# Designing a minibinder against a Camelineae RING-type E3 ubiquitin transferase

The target is a RING-type E3 ubiquitin transferase from the plant tribe Camelineae, possibly just one domain of it.

Target sequence: MNTTKVELHIKSSNKLSTSPELNSVLVVVQTRLEEISVNQTTGQYQTLRSTRFTTSFVDTINLHSSSVHDIRSLLDNRRSANYHGLSDRLAPEISAAAINLGFGRNGFTLTLEVKVTYQTVSYTSNEEKYLRMVLLGRIKSDELKSSNMETESCSICLENLSGPMKPSDFMTRMTCSHVFHYRCLLEWLKRKNTCPLCRTVLYDP

Its site spans a strand surface around L33 and R49, a helix bearing L131 and L135, the loop from K166 to F170, and a helix bearing Y182 and R183. The binder is a 71-residue miniprotein with three helices.

Starting binder: MKISEEEFKFKEDIALLQLLKLLSNSNLSEESKREAEEEFEELFEQAKKNGKVDLNEALKAIRKIVEEKKK

Predicted structure:
Amino acid sequence: MNTTKVELHIKSSNKLSTSPELNSVLVVVQTRLEEISVNQTTGQYQTLRSTRFTTSFVDTINLHSSSVHDIRSLLDNRRSANYHGLSDRLAPEISAAAINLGFGRNGFTLTLEVKVTYQTVSYTSNEEKYLRMVLLGRIKSDELKSSNMETESCSICLENLSGPMKPSDFMTRMTCSHVFHYRCLLEWLKRKNTCPLCRTVLYDP
Amino acid sequence: MKISEEEFKFKEDIALLQLLKLLSNSNLSEESKREAEEEFEELFEQAKKNGKVDLNEALKAIRKIVEEKKK
Repeated sequence: MNTTKVELHIKSSNKLSTSPELNSVLVVVQTRLEEISVNQTTGQYQTLRSTRFTTSFVDTINLHSSSVHDIRSLLDNRRSANYHGLSDRLAPEISAAAINLGFGRNGFTLTLEVKVTYQTVSYTSNEEKYLRMVLLGRIKSDELKSSNMETESCSICLENLSGPMKPSDFMTRMTCSHVFHYRCLLEWLKRKNTCPLCRTVLYDP
Repeated sequence: MKISEEEFKFKEDIALLQLLKLLSNSNLSEESKREAEEEFEELFEQAKKNGKVDLNEALKAIRKIVEEKKK
């Protein structure tokens, strides 16, 4: 069963302004995706892959209140940016920073760099191990042309790797570099944890 | 606003993994499995045209595709 978790890291910086009525907040939100595997026996976490951070939005806000409630409401009502799921964490940070900078007496610019990681969490099983391996090694038909594999055969079914395929069909390359039809390899891996051609161990049960 | 190629591939991979897991644990015929895979491809081609993917909604749609083939 997969679950989605959200991890936030907030880094702030500030500088005072010569315009005492100007209290601005620059918010830069960057997001990435992560895939996390949890060993059911040990509870041990492992990050399987992550995307790079990309900018989701940049927003500039003028504060008229330092209260957490007013700031949360302001963020939730922004049309220029989607703060869904973020305002409860950002509003207290903005409020505290604004108070410390002298809201009402000093002008300032507050910059928030917000990094959001959306984590998909799964629990490891033998099936998950080989399904993931097969999926991550996939080669689509247009990639097959560039790799000069159009005349090769799948050693499991003995049919041409480049035969007629539906969009969801693919070949898959294992860590040993041998290539098979994914359906053929999936059926093999239910019974054997080794490559059909070279017997290299592909996953540990 | 517009989903990056990297983010799209990431979400597509996770969704496809879920589909393959559900089909592998089913008693569906090979024909029904192929039909479900075709519906998956259509789902993600439409998402690509829309420029966004909600992973949780995609996972729900995949479970629905497989459940309807069991009827």

The structures and binding effects described here may be plausible, but all are predicted, not measured. Each round mutates the parent sequence, the best design so far. Mutated residues always belong to the binder.

## Helix 1 and the target's strands

Q: In helix 1, E6 forms a salt bridge with target R52, K11 rests on target L33, and D13 pairs with target R49 and R138. What do E6W, K11W and D13Q do?

A: Together they are predicted to be neutral, and the parent sequence stays. The binder shifts: W6 lies against target K5 and V6, W11 has no steady partner, and Q13 only grazes the surface. New packing may offset the lost salt bridges.

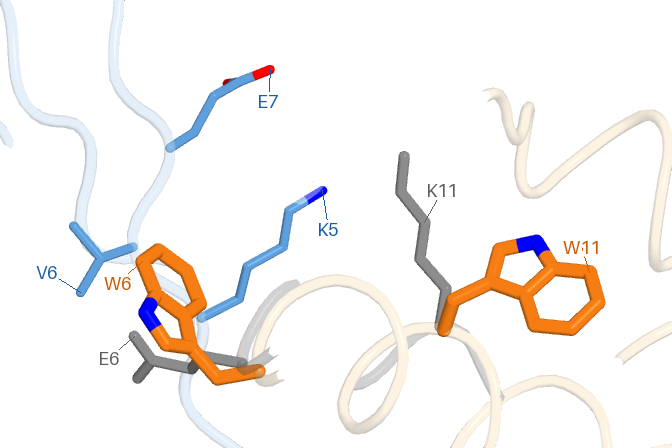
E6W and K11W near target K5, V6 and E7, with the old binder overlaid on the new pose (old side chains gray, new ones orange, target residues blue). Throughout, dashed lines are the polar contacts of just the one model drawn; the text goes by what most predictions agree on, which may be fewer bonds.

Q: Alongside E6 and D13, binder E7 lies on target L33, while E30 in helix 2 grazes target R183. What follows from E6P, E7Q, D13P and E30I?

A: This set is predicted to be strongly deleterious and yields no reliable pose. Proline lacks a backbone amide hydrogen, so it may disrupt helix 1 besides removing the salt bridges.

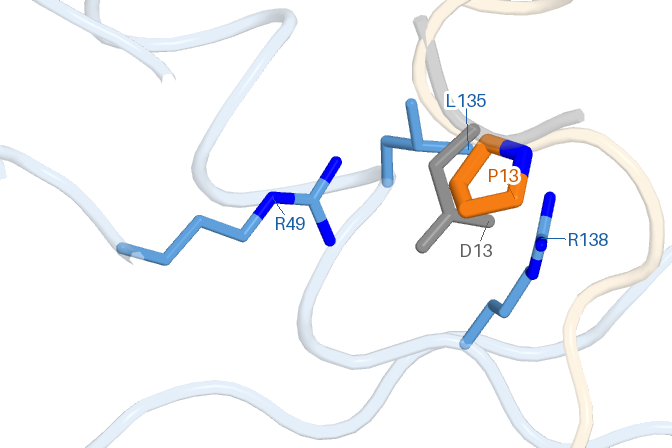
D13P overlaid on the earlier pose, near target R49, L135 and R138.

Q: E7 touches target L33, K9 sits near the like charge of target R138, and E41 in helix 2 rests on target P167. How do E7Q, K9E and E41D fare?

A: They are predicted to be beneficial and enter the parent sequence. Q7 hydrogen-bonds to target T31, D41 hydrogen-bonds to target S168, and E9 makes no steady contact. Both the new bonds and the relieved repulsion could contribute.

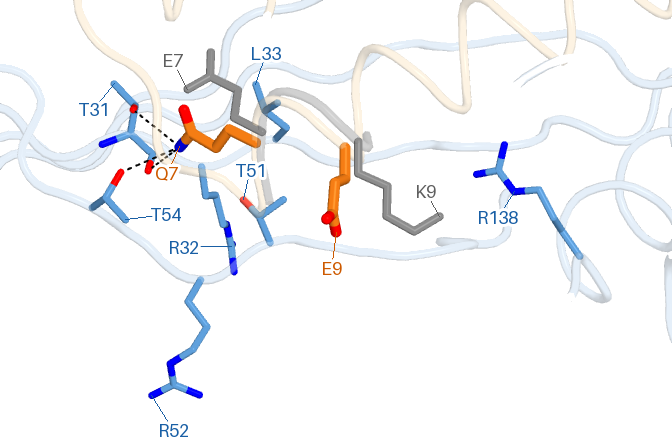
E7Q and K9E with target T31, L33, T51 and R138.

## The target's loop and helices

Q: E38 in helix 2 now has no steady partner. Does shortening it with E38D matter?

A: The mutation is predicted to be neutral and is not kept. D38 forms a salt bridge with target K166, which apparently adds little by itself.

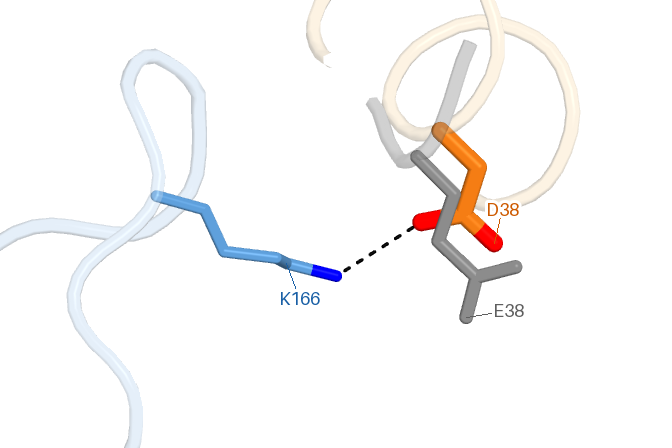
E38D beside target K166.

Q: E12 in helix 1 also lacks a steady partner. What does E12W do?

A: It is predicted to be neutral, leaving the parent sequence unchanged. The tryptophan finds no lasting contact either, probably explaining the indifference.

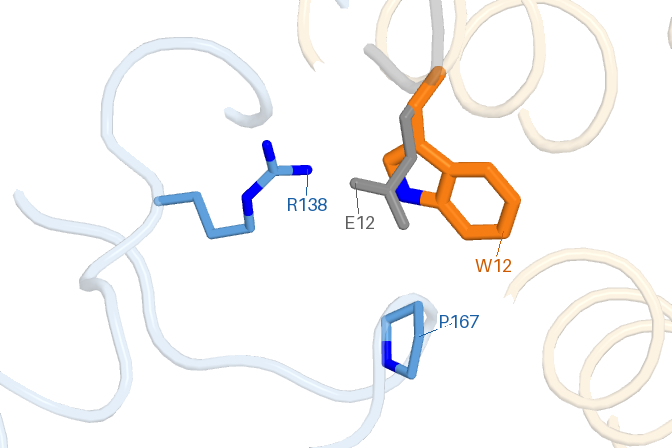
E12W with target R138 and P167.

Q: In helix 1, L20 touches target Y182, and K21 pairs with target E128. R34 in helix 2 grazes target R183. What about L20I, K21L and R34D?

A: The combination is predicted to be deleterious and is dropped. I20 adds target L131 and D34 pairs with target R183, but L21 loses the salt bridge, and binder E37 loses its backbone hydrogen bond to target S168. These losses may outweigh the gains.

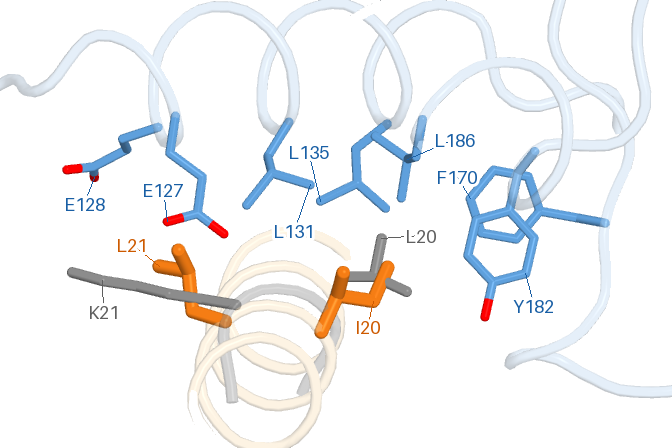
L20I and K21L with target E127, E128, L131 and Y182.

Q: L20 touches target Y182, and E37 in helix 2 bonds to target S168, Y182 and R183. The terminal M1 grazes target S56, and L55 in helix 3 has no steady partner. What do M1R, L20S, E37S and L55F do?

A: They are predicted to be strongly deleterious, with no dependable pose. Serine is probably too small to replace either leucine's packing or glutamate's reach, though the other mutations may contribute.

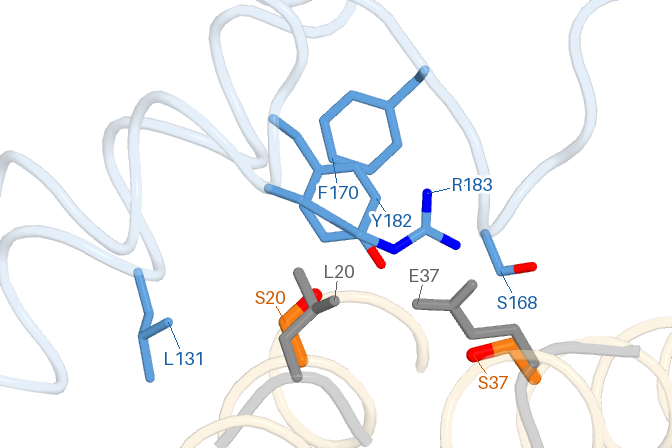
E37S and L20S overlaid on the earlier pose, near target S168, Y182 and R183.

Q: In helix 1, I14 touches target E35 and L19 brushes target S168. What happens when I14L and L19W accompany E37D, which shortens the partner of target Y182 and R183?

A: This round is predicted to be strongly deleterious, and the binder cannot be placed with confidence. Aspartate may fall short of its partners, or tryptophan may crowd the target's loop.

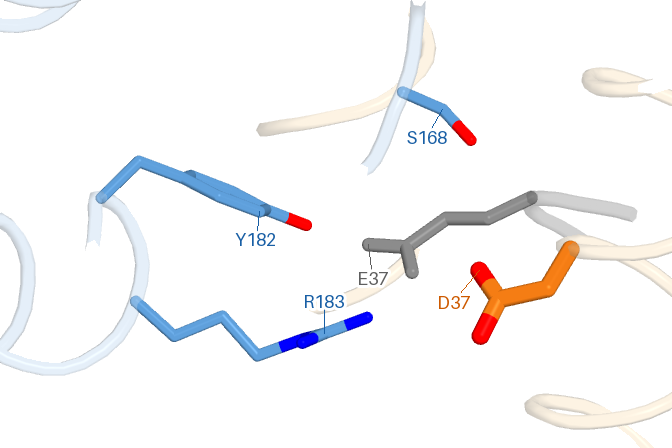
E37D overlaid on the earlier pose, near target S168, Y182 and R183.

Q: S4, in the opening loop, touches target T54, D41 hydrogen-bonds to target S168, and N56 in helix 3 has no steady contact. How do S4P, D41L and N56M fare?

A: The trio is predicted to be strongly deleterious, leaving the pose uncertain. Leucine's side chain cannot hydrogen-bond to target S168, a plausible cause that is not tested alone.

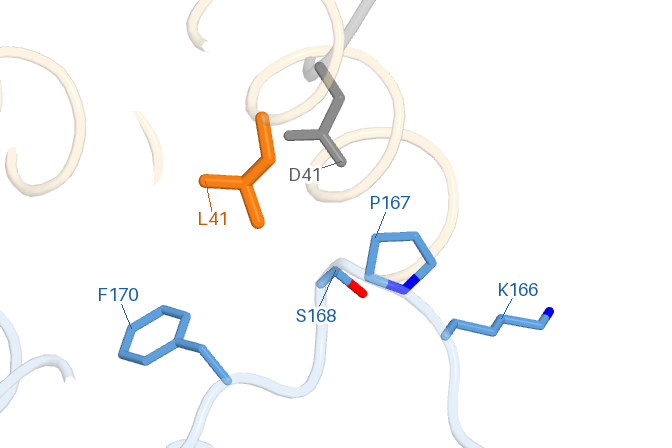
D41L with target K166, P167, S168 and F170.

## The binding face of helix 1

Q: F10 lies across target L33, E34, E35, R49 and T51. What is the effect of F10I?

A: F10I is predicted to be deleterious. Isoleucine no longer reaches target E34 or E35, and binder Q7 loses a hydrogen bond to target T31. A broad ring seems to cover these strands better.

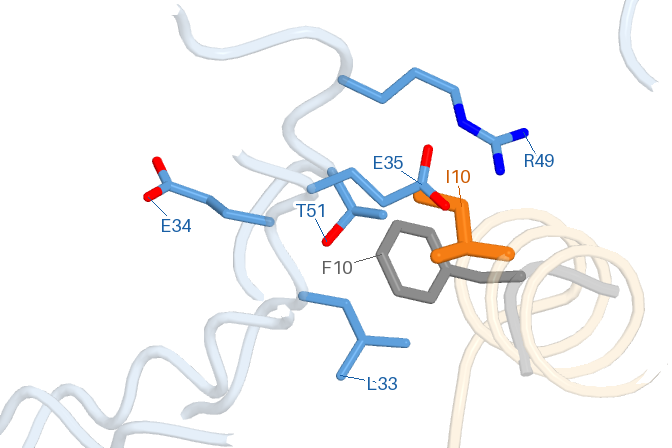
F10I with target L33, E34, E35, R49 and T51.

Q: E6 contacts target T51 and R52, K11 touches target L33, and K21 pairs with target E128. What comes of E6M, K11M and K21M?

A: The methionines are predicted to be deleterious. M6 loses steady contact, M11 still touches target L33, and M21 keeps its packing without the salt bridge. Lost polar interactions are a likely cost.

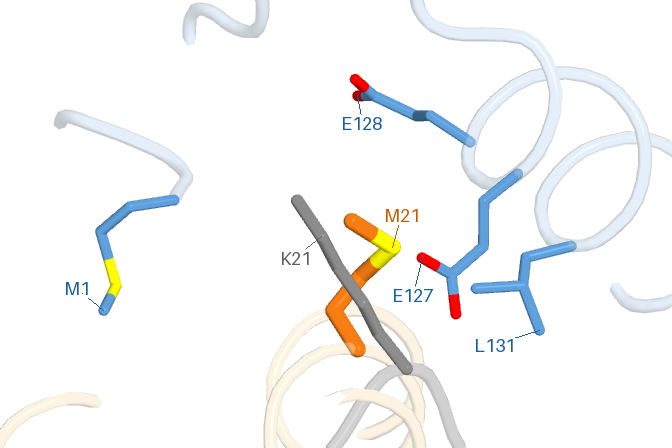
K21M with target E127, E128 and L131.

Q: I14 touches target E35 and R34 grazes target R183, while E38 and helix 3's L59 lack steady partners. What do I14L, R34D, E38D and L59F do?

A: They are predicted to be beneficial, and all join the parent sequence. L14 adds target T120, F59 brushes target N2, and D34 and D38 pair with target R183 and K166, respectively. Binder E30 also pairs with R183. Better charge matching may explain the gain, although E38D alone is neutral.

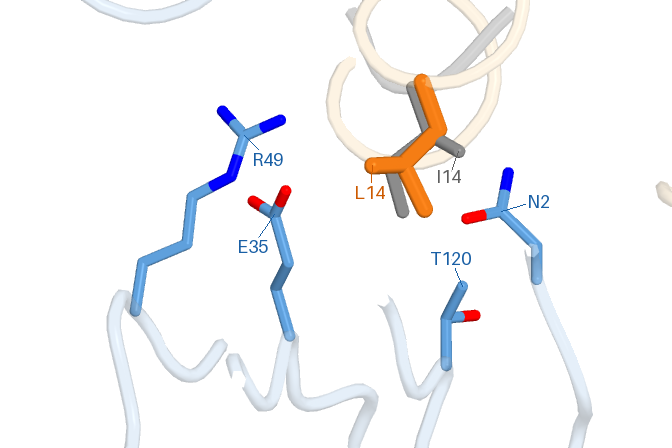
I14L with target N2, E35, R49 and T120.

## Polar contacts along helices 1 and 2

Q: Q7 hydrogen-bonds to target T31 and T54, and S24 in helix 1 has a backbone hydrogen bond to target K190. D34 pairs with target R183, and D41 bonds to target S168. What about Q7M, S24Y, D34Q and D41K?

A: The set is predicted to be deleterious and is discarded. M7 and Y24 offer packing without those hydrogen bonds, Q34 trades its salt bridge for hydrogen bonds, and K41 hardly reaches the target's loop. Any of these losses could matter.

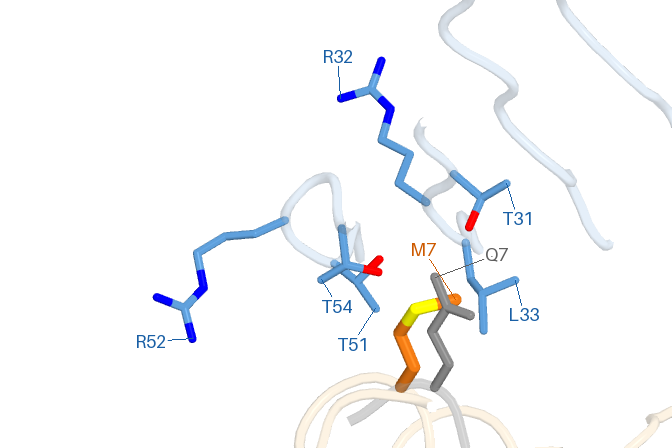
Q7M with target T31, L33 and T54.

Q: L17 in helix 1 lies against target L131 and R132. D34 and E37 both pair with target R183, and E37 also bonds to target S168 and Y182. How do L17Y, D34E and E37W fare?

A: They are predicted to be strongly deleterious, and no trustworthy pose emerges. The larger rings may not fit, and tryptophan cannot supply glutamate's charge.

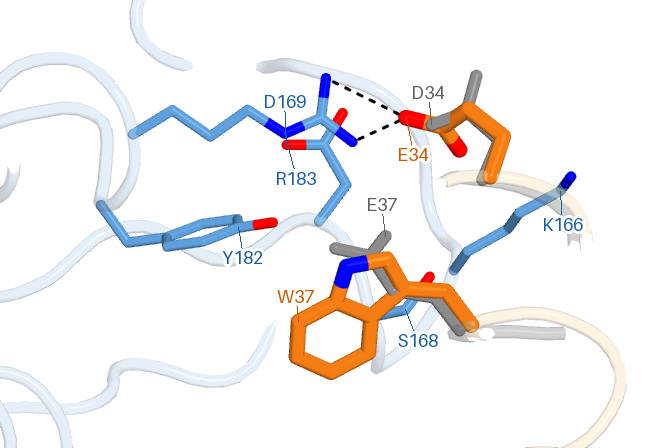
E37W and D34E with target K166, S168, Y182 and R183.

Q: E37 makes those bonds while close to the like charge of target D169. What does E37L do alone?

A: It is predicted to be deleterious. Leucine retains only packing against target S168, suggesting that glutamate's bonds are worth more than any repulsion costs.

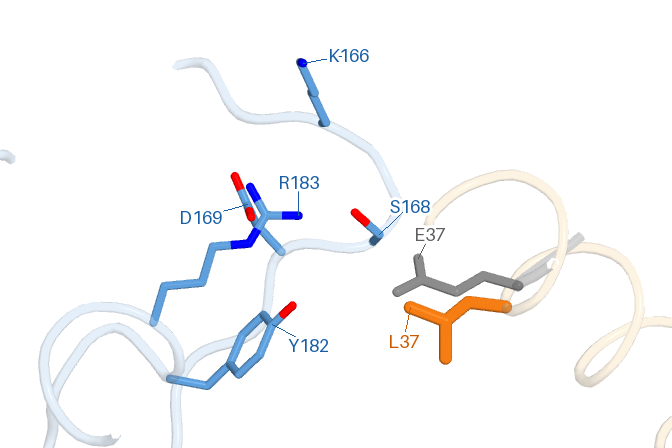
E37L with target S168, D169, Y182 and R183.

## The hydrophobic patch around target Y182

Q: L20 now rests on target F170 and Y182. What does L20I do alone?

A: The mutation is predicted to be beneficial and enters the parent sequence. Isoleucine keeps those partners and adds target L131 and L186, so its branching seems to suit the patch. The earlier setback with L20I may therefore reflect K21L or the different parent sequence.

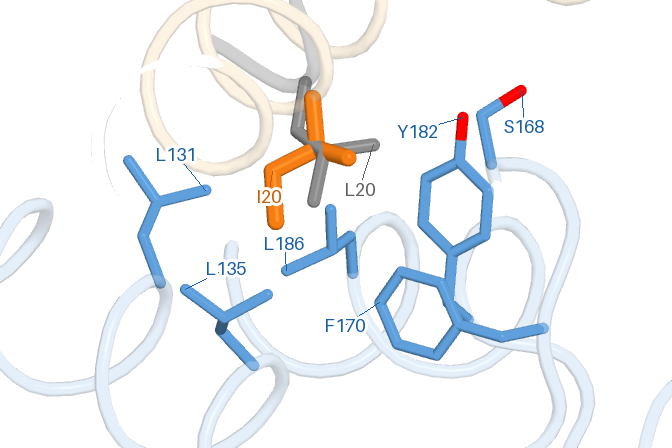
L20I with target L131, F170, Y182 and L186.

Q: I20 occupies that patch, F40 in helix 2 touches target S168, and F59 touches target N2. What follows from I20F, F40R and F59L?

A: This round is predicted to be strongly deleterious. F20 gains target L135 but loses L186, R40 only skims target S168, and L59 has no steady partner. These modest changes do not explain so large a drop.

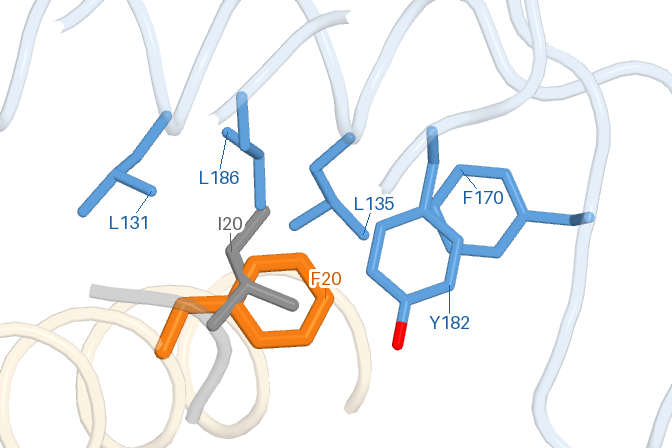
I20F with target L131, L135, F170, Y182 and L186.

## The whole interface

The best design carries E7Q, K9E, I14L, L20I, R34D, E38D, E41D and L59F. Together they are predicted to be strongly beneficial relative to the start, with a confidently modelled interface.

Final binder: MKISEEQFEFKEDLALLQLIKLLSNSNLSEESKDEAEDEFDELFEQAKKNGKVDLNEAFKAIRKIVEEKKK

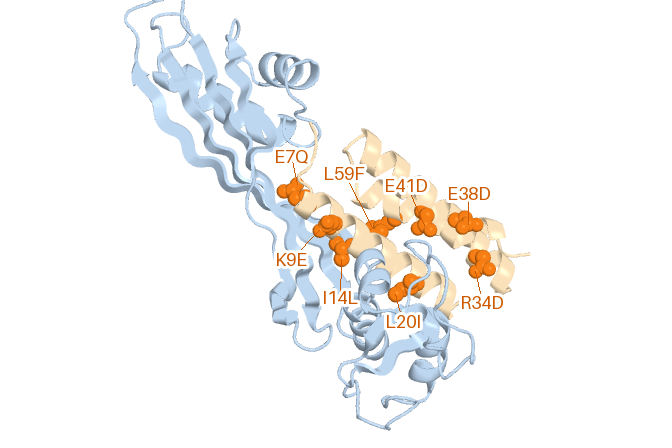
The final complex, with the target pale blue, the binder pale orange and side chains that differ from the start as orange spheres.

On binder helix 1, the predictions favor an aromatic ring at position 10 across the target's strands and isoleucine at 20 in the hydrophobic patch, both supported by single mutations. Leucines at 14, 16 and 17 supply packing between them. With less direct evidence, they favor a hydrogen-bonding glutamine at 7, acids at 6 and 13 facing target arginines, and lysine at 21.

On helix 2, they favor glutamate at 37, reaching target Y182 and R183. Aspartates at 34, 38 and 41 complement target R183, K166 and S168, respectively, though their benefit appears only in combinations.

The predictions argue against replacing binder F10 with isoleucine or E37 with leucine. Combined mutations also suggest avoiding other replacements of E37, prolines in helix 1, serine or a bulky ring at 20, and hydrophobic substitutes for the polar residues at 21 and 41.